Scientist: The target is a HEPN domain-containing protein from an Elusimicrobiota bacterium: MEQKENLRELLAQGRLKPHKATAQGIGKLFAVVERDLVDAKVEGISLDRRFTIAYNVALQAGRALLAAEGYRTSGQAHHATIFQALRNLLGQEHHHLLDYMDDCRSKRNLAEYMGTEIASKQETEELIEEAQSFADLARSLIRRNYPHLLV

The starting minibinder is: SREKERLLERFERTAELFEEILEAARRGEESEEARRLQEERDDDDDDDDVFSIDNLEKMIKILRRLIAKLQ

Colleague: All structures and binding outcomes here are computed, not measured.

Scientist: The first mutant swaps binder threonine 14 to glutamate, phenylalanine 18 to lysine and aspartate 54 to serine. The originals touch target Tyr113, Met114 and Arg105. Is stronger binding predicted?

Colleague: No, far weaker, with no reliable placement. Charges probably suit the greasy Tyr113 and Met114 poorly, though no swap is isolated.

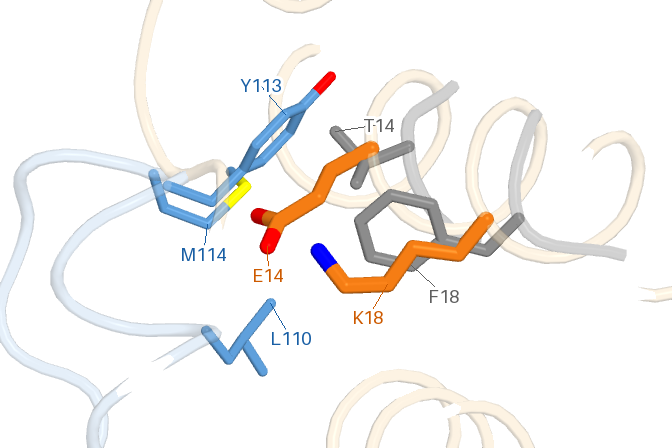
Threonine 14 to glutamate and phenylalanine 18 to lysine near Tyr113, with old side chains gray, new orange and target residues blue. These views use one predicted model apiece and draw its polar contacts as dashes; a bond that most other predictions lack is treated as absent in the text.

Scientist: Next come leucine 17 to tyrosine, glutamate 30 to glutamine, arginine 41 to alanine and aspartate 45 to threonine. Leu17 grazes target Tyr113, Arg41 neighbors target Arg108, and Asp45's backbone bonds target His78. Likely harmful?

Colleague: No, likely beneficial, making this the current lead. Binder Phe18 gains target Leu110, and removing repulsion between the arginines may help.

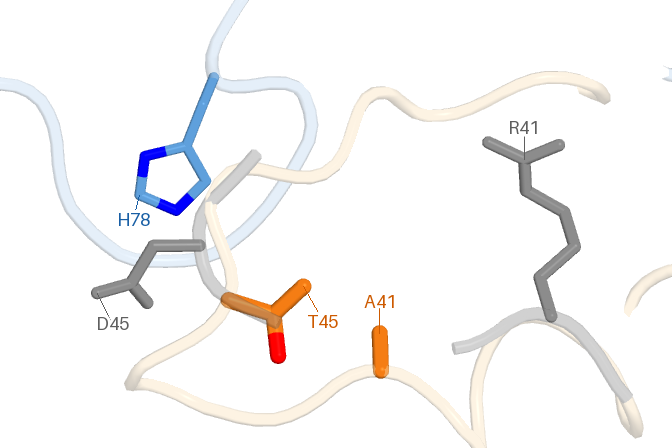
Aspartate 45 to threonine and arginine 41 to alanine, with target His78.

Scientist: What do arginine 10 to glutamate, glutamate 57 to glycine and lysine 58 to arginine do to the complex? Arg10 bonds target Met114's backbone; Lys58 pairs with target Asp102 and Asp103.

Colleague: They weaken it in the model. The salt bridges survive, but the binder shifts and that backbone bond disappears. Glycine may also loosen the third helix.

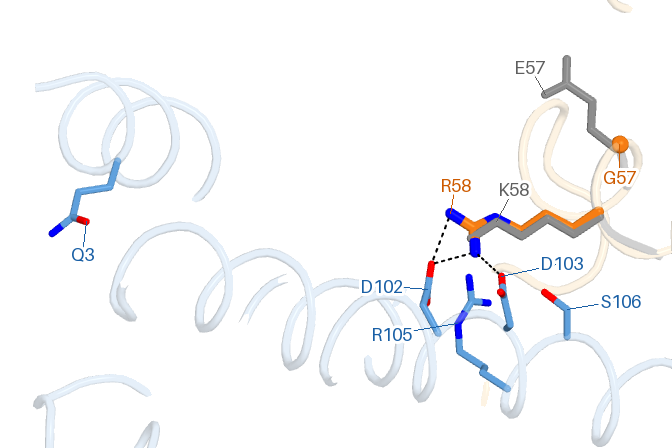
Lysine 58 to arginine and glutamate 57 to glycine, with target Asp102 and Asp103.

Scientist: Take aspartate 46 to methionine, aspartate 48 to leucine and valine 50 to serine, in the loop touching target Arg63, His79, Arg105 and Asn109. Stronger or weaker?

Colleague: Much weaker, by prediction. The binder moves and both swapped aspartates' salt bridges vanish, suggesting this polar patch favors some negative charge.

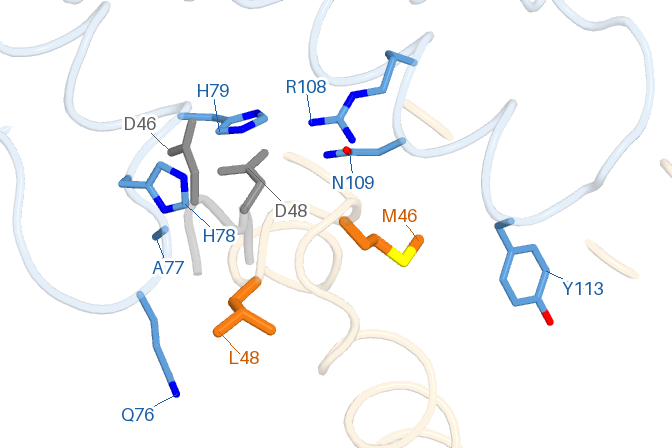
Aspartate 48 to leucine and aspartate 46 to methionine, with target Gln76, His79 and Tyr113.

Scientist: Are phenylalanine 11 to leucine, glutamate 57 to leucine, lysine 58 to arginine and leucine 66 to methionine harmful or helpful? Phe11 and Leu66 touch target Ile118; Lys58 holds the target aspartates.

Colleague: Predicted to be very harmful. Binder Leu11 keeps target Met114 but misses Ile118, so lost nonpolar packing may contribute.

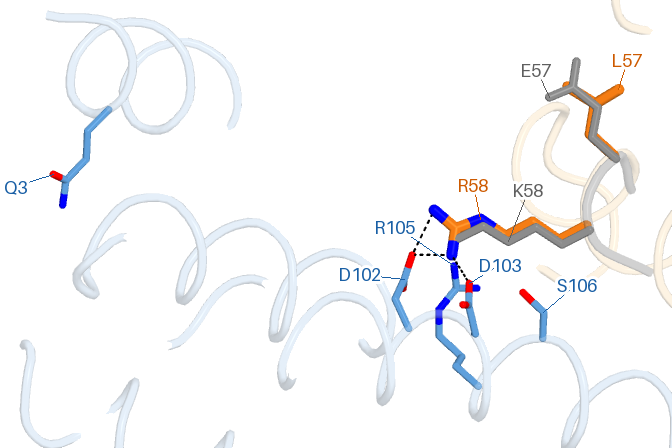
Lysine 58 to arginine and glutamate 57 to leucine, with target Asp102 and Asp103.

Scientist: Do phenylalanine 18 to tryptophan, aspartate 48 to serine, aspartate 49 to methionine and leucine 63 to isoleucine strengthen binding? Their target partners include Leu110, Arg105 and Ala77.

Colleague: No, predicted binding weakens greatly, and no convincing complex forms. Both helix packing and loop bonding may suffer.

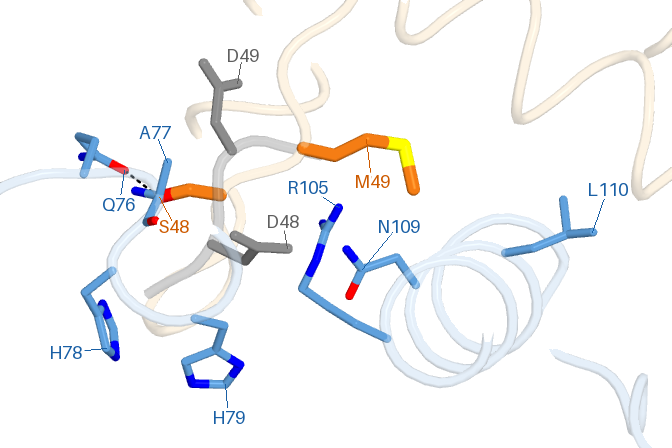
Aspartate 48 to serine and aspartate 49 to methionine, with target Ala77 and Arg105.

Scientist: Are alanine 25 to leucine, aspartate 44 to isoleucine and aspartate 46 to glycine likely harmful? Only Asp46 steadily touches the target, at Arg63 and His79.

Colleague: No, likely beneficial, and all are kept. The binder resettles, with its Ile44 and Ala41 against target Tyr113. Isoleucine plausibly covers the ring while glycine lets the loop rearrange.

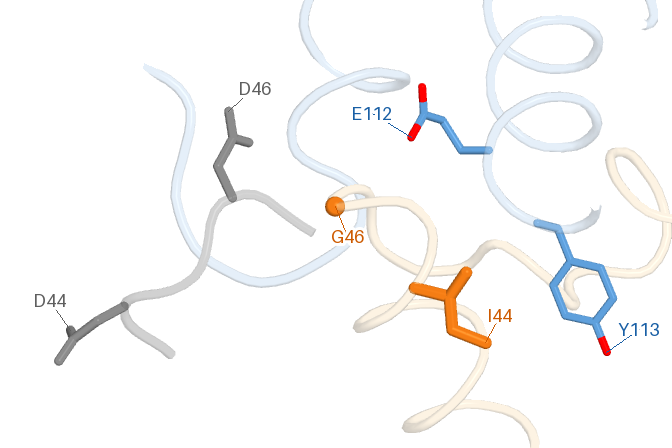
Aspartate 46 to glycine and aspartate 44 to isoleucine, with target Glu112 and Tyr113.

Scientist: What does aspartate 48 to glutamate do alone? Asp48 now meets target Gln76, Ala77 and His78.

Colleague: It strengthens the modelled complex, giving a new lead. Glu48 reaches target Arg15 and Thr81, and bonds backbone to backbone with Ala77. The extra length may let the whole loop sit better.

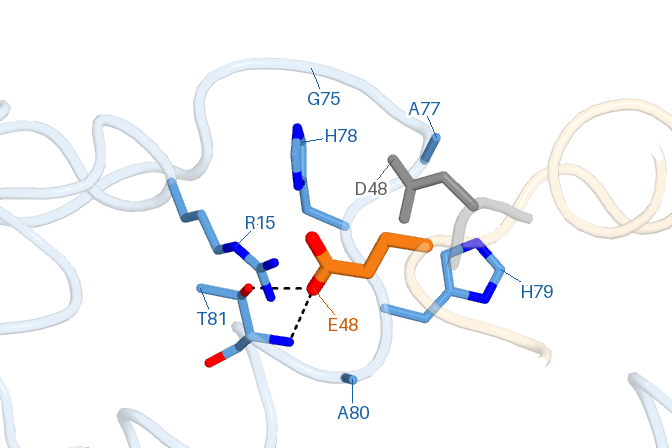
Aspartate 48 to glutamate, with target Arg15, Ala77 and Thr81.

Scientist: Glutamate 12 to glutamine changes a residue without steady target contact. Stronger or weaker?

Colleague: Neither; predicted binding is about equal, so the lead stays. Glutamine finds no partner either.

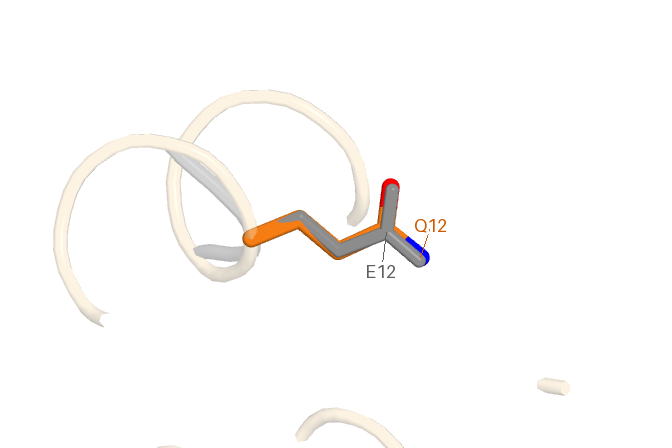
Glutamate 12 to glutamine, with no target residue nearby.

Scientist: Are phenylalanine 18 to lysine, alanine 41 to tryptophan and threonine 45 to tyrosine harmful or helpful? All three originals touch target Tyr113.

Colleague: Very harmful in the prediction, which gives no dependable arrangement. A charge and two bulky rings probably disrupt the fit around Tyr113.

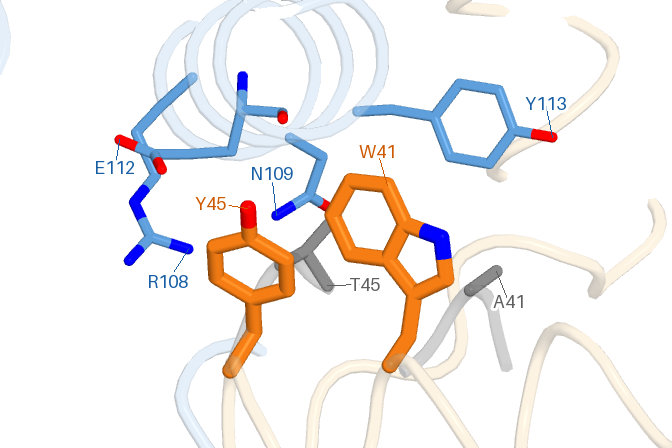
Threonine 45 to tyrosine and alanine 41 to tryptophan, overlaid near target Tyr113.

Scientist: Do phenylalanine 11 to leucine, leucine 63 to phenylalanine and leucine 66 to alanine bring stronger binding? The originals cover target Leu110, Met114 and Ile118.

Colleague: No, expected binding falls sharply, with no trustworthy placement. All remain nonpolar, so shape seems to matter too.

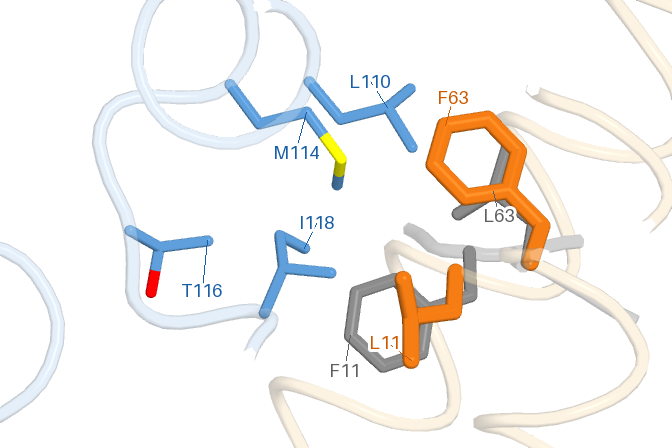
Leucine 63 to phenylalanine and phenylalanine 11 to leucine, with target Leu110, Met114 and Ile118.

Scientist: Consider phenylalanine 18 to tyrosine, glutamate 48 to leucine, aspartate 49 to valine and leucine 63 to histidine. The acids pair with target Arg15; the others touch target Leu110. Likely harmful?

Colleague: Yes, likely very harmful. No credible complex emerges, perhaps because polar groups intrude on nonpolar packing.

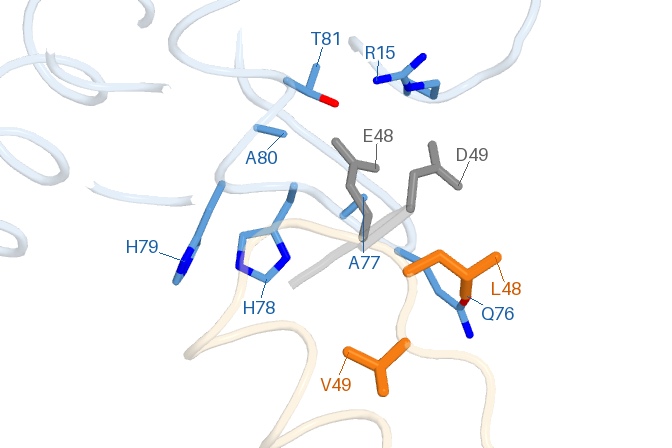
Glutamate 48 to leucine and aspartate 49 to valine, with target Arg15 and His78.

Scientist: What do isoleucine 44 to leucine, glutamate 48 to alanine and aspartate 49 to leucine do? Ile44 rests on target Tyr113, and the acids hold target Arg15.

Colleague: Nothing notable to predicted strength; the lead stands. Leu44 keeps Tyr113, and Ala48 keeps the backbone bond to target Ala77. Both salt bridges go, so they appear dispensable.

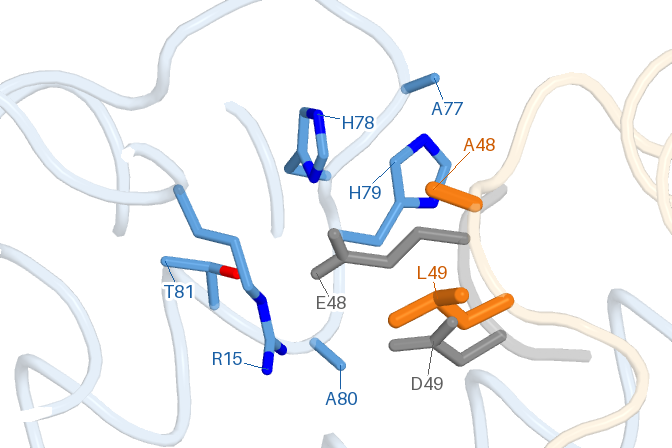
Glutamate 48 to alanine and aspartate 49 to leucine, with target Arg15 and Ala77.

Scientist: Now arginine 13 to glutamate, threonine 45 to serine and valine 50 to alanine. Thr45 touches target Arg108, Asn109, Glu112 and Tyr113; Val50 meets Asn109. Stronger or weaker?

Colleague: Far weaker, as computed. Ser45 retains only the backbone bond to Arg108, suggesting threonine's methyl group matters, though the swaps come together.

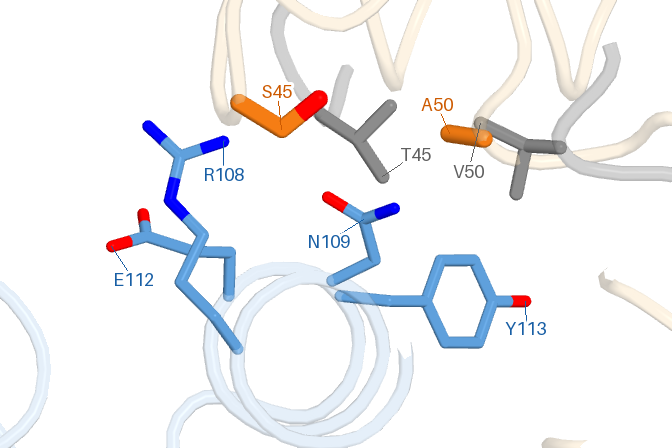
Threonine 45 to serine and valine 50 to alanine, with target Arg108 and Asn109.

Scientist: Is phenylalanine 18 to tryptophan alone harmful or helpful? Phe18 lies against target Leu110 and Tyr113.

Colleague: Very harmful, by prediction. Tryptophan keeps both partners, but binder Thr45 loses Tyr113 and binder Phe11 loses target Ile118. The larger ring probably disturbs neighboring packing.

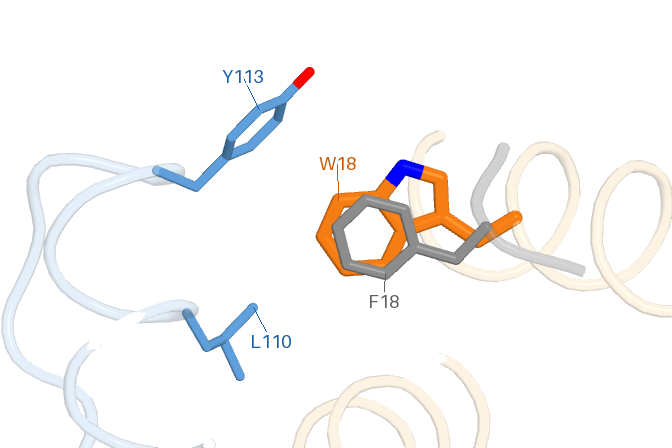
Phenylalanine 18 to tryptophan, with target Leu110 and Tyr113.

Scientist: Do tyrosine 17 to alanine, glutamate 48 to glycine, lysine 58 to asparagine and leucine 66 to phenylalanine strengthen binding? Their target partners include Tyr113, Ala77, Asp102 and Ile118, respectively.

Colleague: No, modelled binding drops steeply. Asn58 bonds target Ser106 but lacks lysine's salt bridges, and Gly48 only brushes the target. Either loss could contribute.

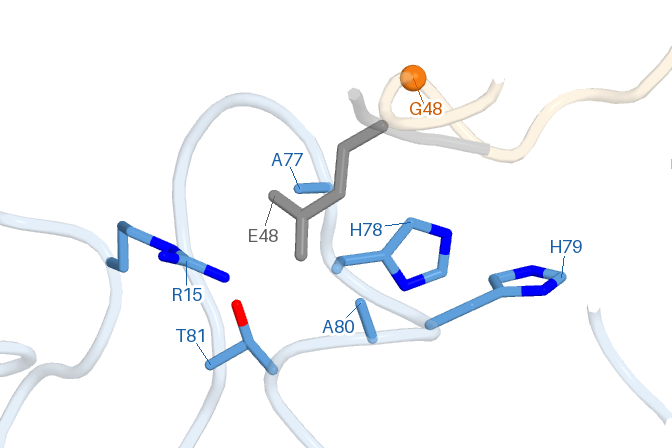
Glutamate 48 to glycine, with target Arg15, Ala77 and His78.

Scientist: Are arginine 13 to glutamate, alanine 34 to leucine and lysine 61 to alanine likely harmful? None of the originals steadily touches the target.

Colleague: No, likely beneficial, and they are kept. The replacements find no partners either. Binder Asp47 gains packing against target Arg105, but contacts don't clearly explain the improvement.

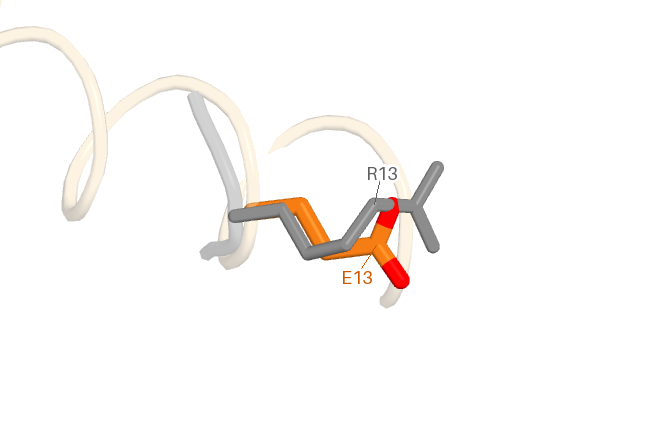
Arginine 13 to glutamate, with no target residue nearby.

Scientist: Which design is best overall?

Colleague: That last mutant, predicted to bind far better than the start: SREKERLLERFEETAEYFEEILEALRRGEQSEELRRLQEEADDITGDEDVFSIDNLEKMIAILRRLIAKLQ

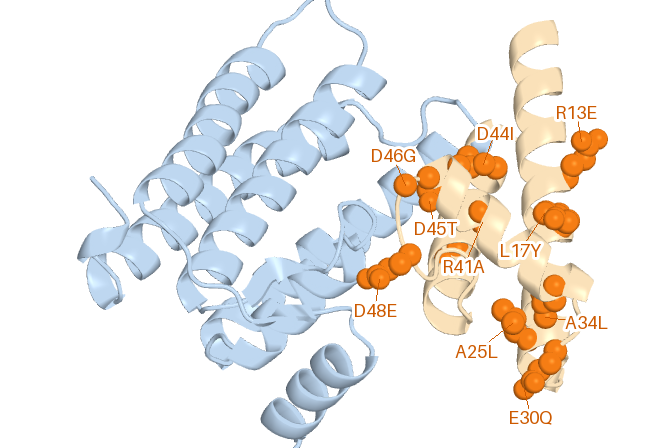
The final complex, target pale blue and binder pale orange, with changed side chains as orange spheres.

Scientist: What does this target want from a binder?

Colleague: The predictions favor closely fitted nonpolar side chains over target Leu110, Tyr113, Met114 and Ile118. Binder Phe11, Phe18, Met59, Ile62, Leu63 and Leu66 supply these, while Ala41, Thr45 and isoleucine or leucine at 44 surround the target tyrosine.

They also favor polar anchors: binder Arg10 on target Met114's backbone, binder Lys58 between target Asp102 and Asp103, and binder Asp47 against target Arg105. At binder position 48, glutamate beats aspartate, although alanine is tolerated in one combination.

The clearest thing to avoid is tryptophan at 18. Combined swaps also argue, less directly, against charges in the nonpolar patch, shrinking binder Phe11 or Thr45, and removing the positive charge at 10 or 58.